# A minibinder against a bacterial DUF4258 protein

A tryptophan in a long loop, just beyond two prolines and flanked by lysine and leucine, was the most distinctive residue of this site on a bacterial DUF4258 domain-containing protein. Nearby lay several strands and a helix bearing glutamates.

Target sequence: MKKEFGLHWIKNKILTKEYECSSHAEEERESEKITLDDIEQSIINGEILEHYPDDQRGECCLLLGYNKEGYPTHIVCGRTISDKLRIITVYIPSLPKWLDEKTRRR

Starting minibinder, 70 residues: QRRRRDLIRELFLDPGGPAARAYERAVEAEARRRGVTVDVRRLVARFRPAGPTPRGKHRLNHAVWRALRR

Predicted structure:
């Protein structure tokens, strides 16, 4: 039986190392110099900003977290078919879309 | 937005390019909407030496976001 998709499930998957990055997320984190440790810490201390229950690729959400240097990081998280956490994309929020680390521009 | 380009990174890599101009226009448009003045080109110039690193991007973001608040 699958657990409900949400912050508790997401953090648990990070703690148990049951996650994988998409090829897109790997490219983004390498070009941005974002380590896997940064992603893990950002998720552990993170919060859900937006939930996308009807996304084309399946249910996912946008998390805001902070790396060990305190820099805000956005992480889009989903679920794989094998019930692991999928890191879909990683980026540092900025204008034009983001008026601060939590506020999307309308 | 899950697949959005990183305009700040492009701002550092190609300062005269279309991504840089799009970023500057977005900041200027938001400043006009809020009734505040932001010299985005001066802010970018101040932080460009830090480069397109997480630190450089964060410092620019913070400066711009603070300027837009007051």
């Amino acid at each position: 039986m699958k657990k409900e998709f949400g912050l508790h499930w997401i953090k648990n998957k990070i703690l148990t190392k049951e996650y994988e990055c998409s090829s897109h997320a790997e490219e983004e984190r390498e070009s941005e110099k974002i380590t896997l440790d940064d992603i893990e810490q950002s998720i552990i201390n993170g919060e859900i900003l937006e939930h996308y229950p009807d996304d084309q690729r399946g249910e996912c959400c946008l998390l805001l977290g902070y790396n060990k240097e305190g820099y805000p990081t956005h992480i889009v998280c989903g679920r794989t078919i094998s019930d692991k956490l999928r890191i879909i994309t990683v980026y540092i929020p900025s204008l034009p879309k983001w008026l601060d680390e939590k506020t999307r521009r309308r | 937005q899950r697949r959005r380009r990183d305009l700040i990174r492009e701002l550092f890599l190609d300062p005269g390019g279309p991504a840089a101009r799009a970023y500057e226009r977005a900041v200027e448009a938001e400043a006009r909407r809020r009734g505040v003045t932001v010299d985005v080109r001066r802010l970018v110039a101040r932080f460009r030496p830090a480069g397109p690193t997480p630190r450089g991007k964060h410092r620019l973001n913070h400066a711009v976001w603070r300027a837009l608040r007051r």

The target loop ran from Ile92 through that tryptophan, Trp98, to Glu101, and the binder met it with helices 1, 2 and 4. All structures and binding effects here were computed rather than measured, and may be mistaken.

## The helices around the target loop

Round 1 combined Val27→Tyr, Glu30→Leu and Asn61→Trp, for a large predicted loss. On binder helix 2, Val27 had grazed target Leu95 and Glu30 had rested on Leu99. On helix 4, Asn61 had hydrogen-bonded to the backbone of target Pro93. The variant could not be placed reliably. Swapping a small amide for an indole may have crowded the loop, but no edit was isolated.

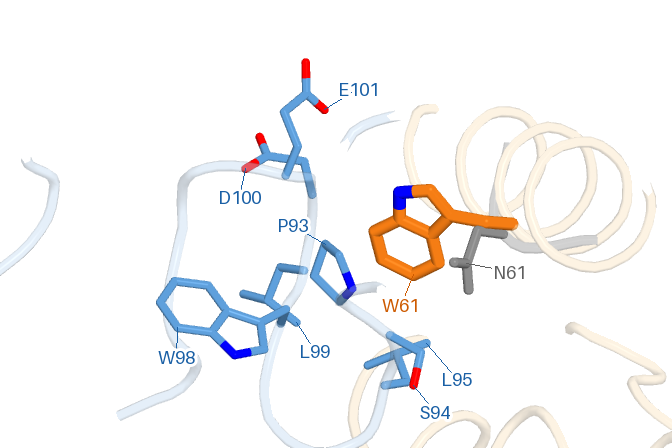
Asn61→Trp, overlaid on the earlier pose near target Pro93 and Ser94, with the old side chain gray, the new one orange and target residues blue. Only one of the repeated predictions is pictured each time, with dashes for its possible hydrogen bonds; the text follows the consensus of the predictions, so the two can differ.

Round 2, Ile8→Leu with Val27→Ile, left predicted affinity about level. In helix 1, Leu8 lay against target Ser94 as isoleucine had, while Ile27 made fuller contact with target Leu95. These aliphatic exchanges seemed tolerated, but the parent sequence, the best design so far, stayed unchanged.

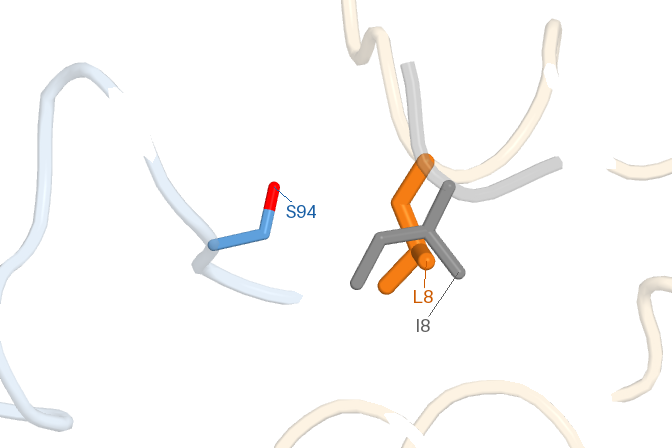
Ile8→Leu beside target Ser94.

## The binder's N-terminus

Arg2→Trp and Gly16→Asp, in round 3, came out ahead in the prediction. Neither loop position had touched the target steadily, and Asp16 still did not. Trp2, however, settled against target Tyr52, Arg57, Cys60, Val76, Ile88 and Thr89, mostly strand residues. A broad indole suits such a largely nonpolar patch, making it the likelier contributor. Both edits entered the parent sequence.

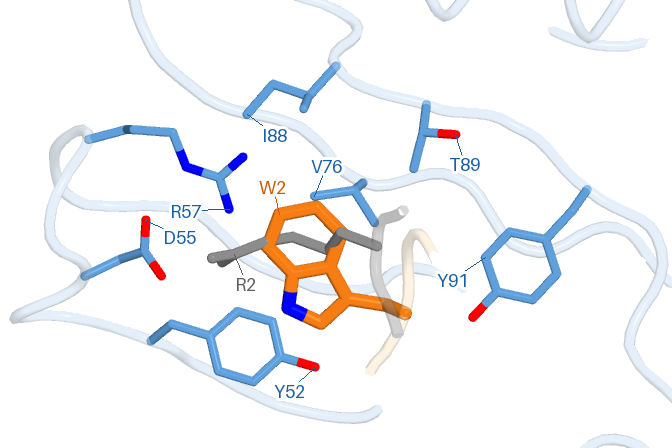
Arg2→Trp among target Tyr52, Arg57, Val76, Ile88 and Thr89.

## Around target Leu99 and Asp100

Round 4 made Glu30→Asp alone, and predicted affinity fell sharply. Glu30 had leaned on target Leu99; with aspartate, no dependable complex emerged. Since the charge was conserved, reach probably mattered, with glutamate's extra methylene offering more surface to the leucine.

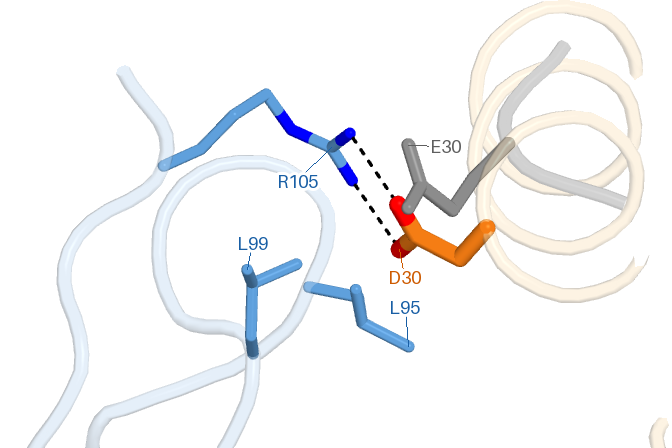
Glu30→Asp with target Leu95, Leu99 and Arg105.

Round 5 paired Asn61→Asp with Trp65→Ser and was predicted to be very harmful. On helix 4, Trp65 had covered target Pro93, Leu99, Asp100 and Glu101 and hydrogen-bonded to the backbone of Trp98 and Leu99. The variant's placement was uncertain. Serine lacks that broad surface, and aspartate cannot donate a hydrogen bond as Asn61 could, so either edit might have been responsible.

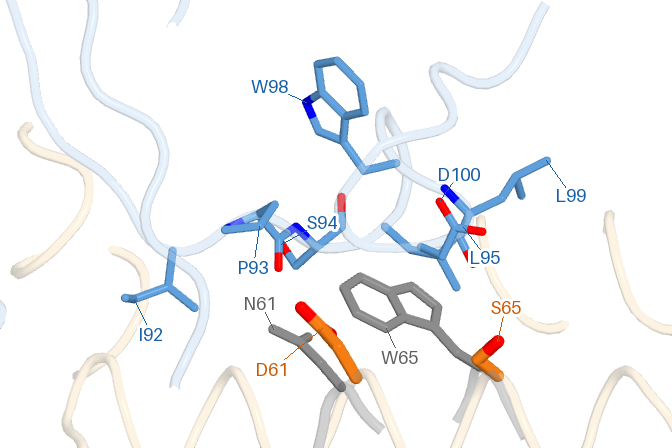
Trp65→Ser and Asn61→Asp, overlaid on the earlier pose beside target Pro93, Trp98 and Leu99.

With Arg69→Met in round 6, the design was predicted to bind far more weakly. Arg69, near the end of helix 4, had only brushed target Asp100, yet the variant had no convincing bound arrangement. So slight a contact did not explain the result, although positive charge near the loop's acidic end may have mattered.

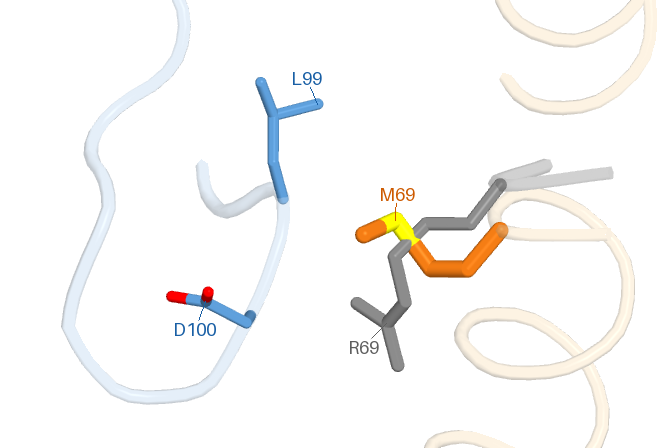
Arg69→Met near target Leu99 and Asp100.

Round 7, Trp65→Tyr, brought a predicted gain. Tyr65 hydrogen-bonded to the target backbone at Pro93, Ser94 and Trp98, where tryptophan had reached Trp98 and Leu99, and it lay against Leu95, Trp98, Leu99 and Asp100. The phenol apparently preserved aromatic packing while its hydroxyl, both donor and acceptor, better matched the backbone. Elsewhere, binder Arg55 traded contact with target Tyr71 for a salt bridge to Glu69. Tyr65 was carried forward.

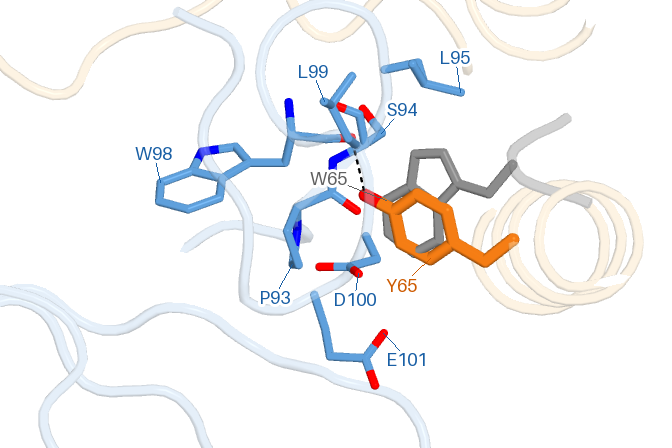
Trp65→Tyr with target Pro93, Ser94, Leu95, Trp98 and Leu99.

## Around target Leu95 and Pro96

Round 8 introduced Leu7→Trp, Glu24→Ile and Val27→Thr, and predicted affinity rose. Trp7 in helix 1 kept leucine's contact with target Pro96, Thr27 stayed on target Leu95, and position 24 made no lasting contact either way. Binder Gln1 also gained a backbone hydrogen bond to target Lys97. Aromatic rings stack well on proline, so Trp7 was a plausible but unproven cause. All three joined the parent sequence.

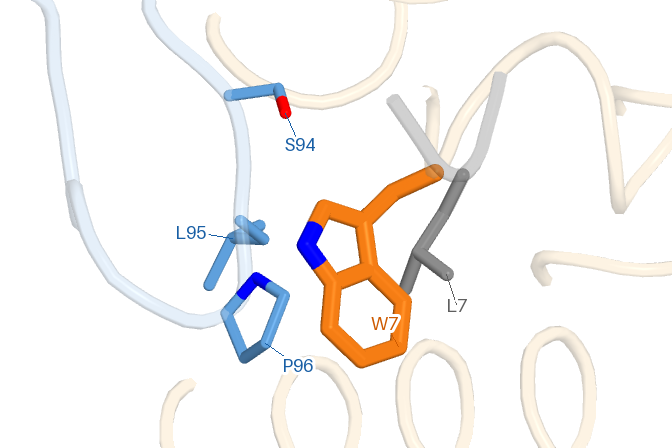
Leu7→Trp beside target Ser94, Leu95 and Pro96.

Asp14→Asn and Ala29→Glu, in round 9, were predicted to be harmless but no improvement. Loop position 14 remained out of steady contact, while Glu29 on helix 2 formed a new salt bridge with target Arg105 and the binder's Gln1 bond disappeared. Exposed ion pairs often barely repay the cost of shedding water, which may have applied here. Neither edit was kept.

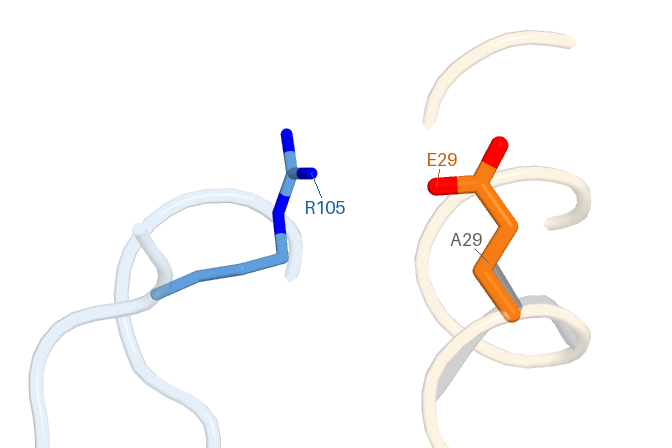
Ala29→Glu with target Arg105.

In round 10, Tyr23→Ser came out far behind in the prediction. Tyr23 had pressed against target Leu95 from helix 2, whereas serine made no stable contact. Binder Trp2 also lost target Tyr52 and Val76. The ring probably both covered the leucine and helped seat the rest of the binder.

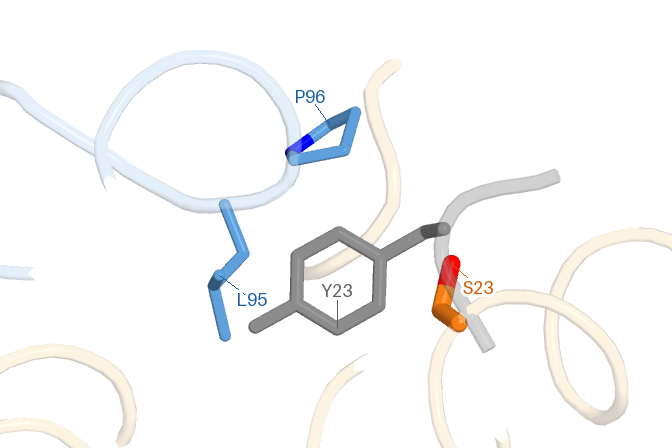
Tyr23→Ser near target Leu95 and Pro96.

## The target's acidic helix

Round 11 tried Lys57→Arg with Asn61→Tyr and gave a large predicted loss. Lys57 on helix 4 had formed a salt bridge with target Glu32, and Asn61 had held the target's Pro93 backbone; afterwards no trustworthy pose remained. Arginine preserved the charge, so suspicion fell more on Tyr61, though position 61 was never changed alone.

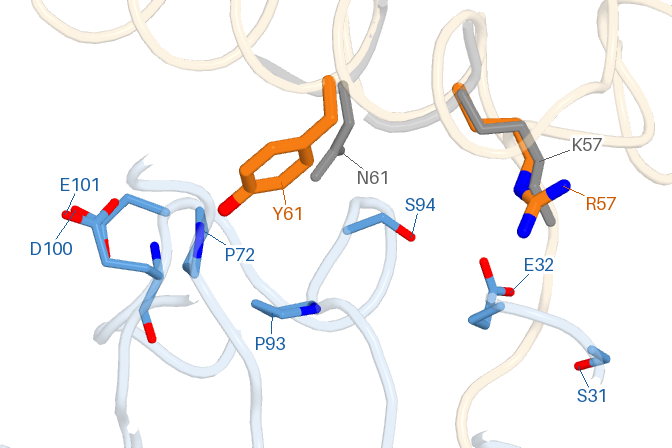
Asn61→Tyr and Lys57→Arg, overlaid on the earlier pose near target Glu32, Pro93 and Ser94.

The round 12 design, carrying Trp7→Val, Thr27→Ile and Pro54→Lys, was predicted to bind more weakly. On helix 4, Pro54 had touched target Glu32 and Lys33, while Lys54 instead met Ile34 and paired with Asp38. Ile27 remained on target Leu95, but Val7 lost Pro96 and only skimmed Ser94 and Leu95. That lost packing may have outweighed the new salt bridge.

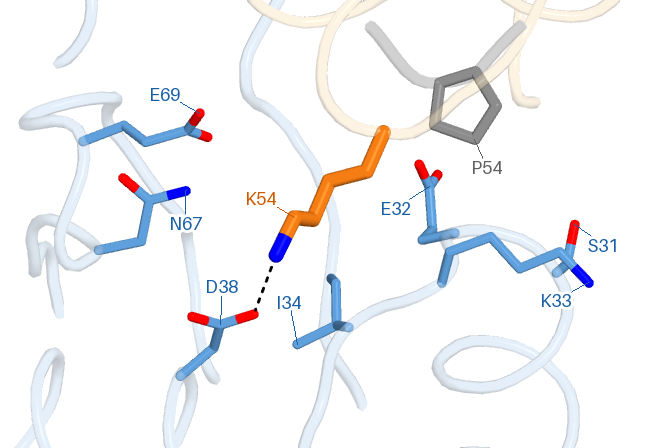
Pro54→Lys with target Glu32, Lys33, Ile34 and Asp38.

Round 13, Arg3→His, made little difference to the prediction and was not retained. Arg3, in the N-terminal loop, had paired with target Glu28 and lain against Tyr91, whereas histidine scarcely reached Lys97. Those contacts seemed dispensable, or were offset by a hydrogen bond from binder Arg34 to the target's Leu99 backbone.

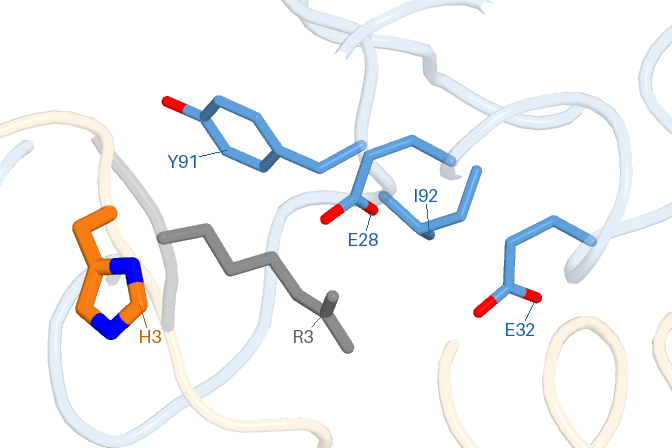
Arg3→His with target Glu28, Glu32, Tyr91 and Ile92.

## Along the loop backbone

Round 14 brought together Trp7→Gln, Tyr65→Arg and Arg69→Val, and predicted affinity dropped steeply. In the parent sequence, Trp7 covered target Pro96, Tyr65 bonded to the loop backbone, and Arg69 by then paired with target Glu101. The variant found no well-defined position. Two rings and a salt-bridge partner had gone at once, so the blame could not be divided.

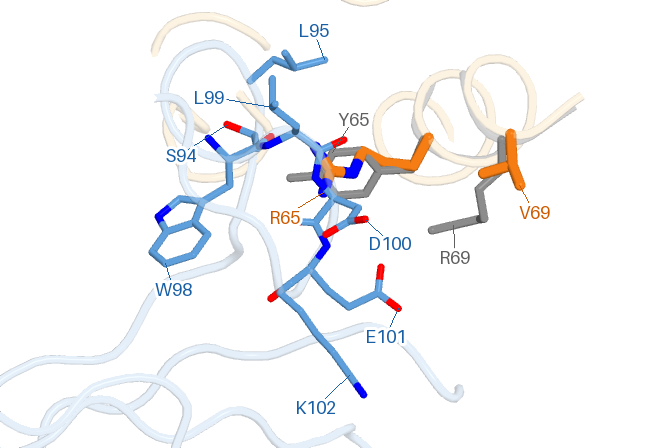
Tyr65→Arg and Arg69→Val, overlaid on the earlier pose near target Trp98, Asp100 and Glu101.

Ile8→Asn, in round 15, was predicted to be strongly harmful. Isoleucine had packed against target Ser94; asparagine instead hydrogen-bonded to the Leu95 backbone. Meanwhile, binder Tyr65 lost its bond to target Pro93, and Gln1 its bond to Lys97. Given the earlier tolerance of leucine, this position appeared to need nonpolar bulk more than a hydrogen bond.

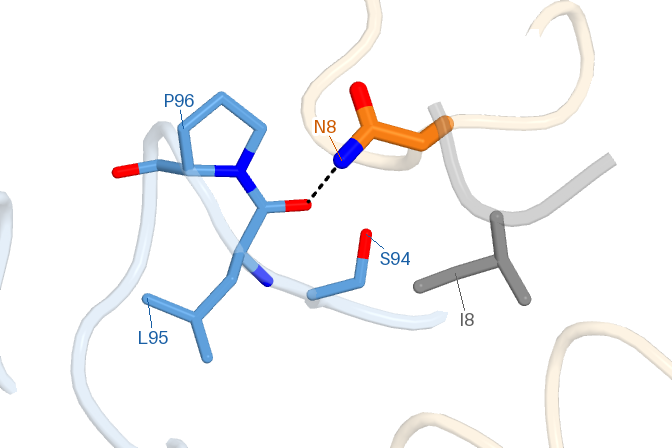
Ile8→Asn beside target Ser94, Leu95 and Pro96.

Round 16 combined Trp2→Arg, Tyr23→Phe and Tyr65→Trp, and came out far behind in the prediction. Arg2 left the strand patch and merely grazed target His24. Phe23 touched target Leu95 and Pro96, while Trp65 spread widely over the loop but lacked tyrosine's bonds to Pro93 and Ser94. The binder shifted, and its Ala26 and Thr27 lost their contacts. The two reversions were the likelier causes, leaving the effect of Phe23 unresolved.

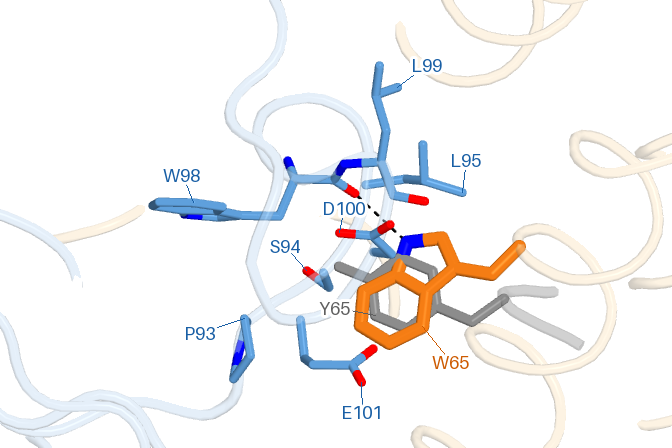
Tyr65→Trp with target Pro93, Ser94, Trp98 and Leu99.

## The whole interface

The best design was the parent sequence from round 8, a large predicted gain over the start. It carried Arg2→Trp, Leu7→Trp, Gly16→Asp, Glu24→Ile, Val27→Thr and Trp65→Tyr, and its interface was modelled with confidence.

Final sequence: QWRRRDWIRELFLDPDGPAARAYIRATEAEARRRGVTVDVRRLVARFRPAGPTPRGKHRLNHAVYRALRR

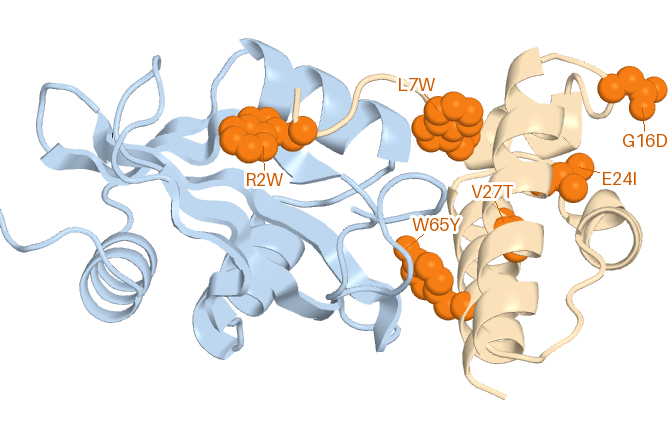
The final complex, with the target pale blue, the binder pale orange and side chains that differ from the start as orange spheres.

The predictions favored a binder that enclosed the target loop and satisfied its backbone. That meant tyrosine at binder position 65, probably asparagine at 61, an aliphatic side chain at 8 against target Ser94, and a ring at 23 against Leu95. They also favored glutamate's reach at 30 and arginine at 69, facing target Leu99 and the loop's acidic end. Tryptophans at 2, on the strand patch, and at 7, on target Pro96, looked useful, though neither was tested alone.

Salt bridges at the rim, from binder positions 3, 29 and 54, seemed to count for little. The changes to avoid, on these predictions, were shortening the side chains that covered the loop, making position 8 polar, removing the charge at 69 and, probably, forcing a large ring into position 61.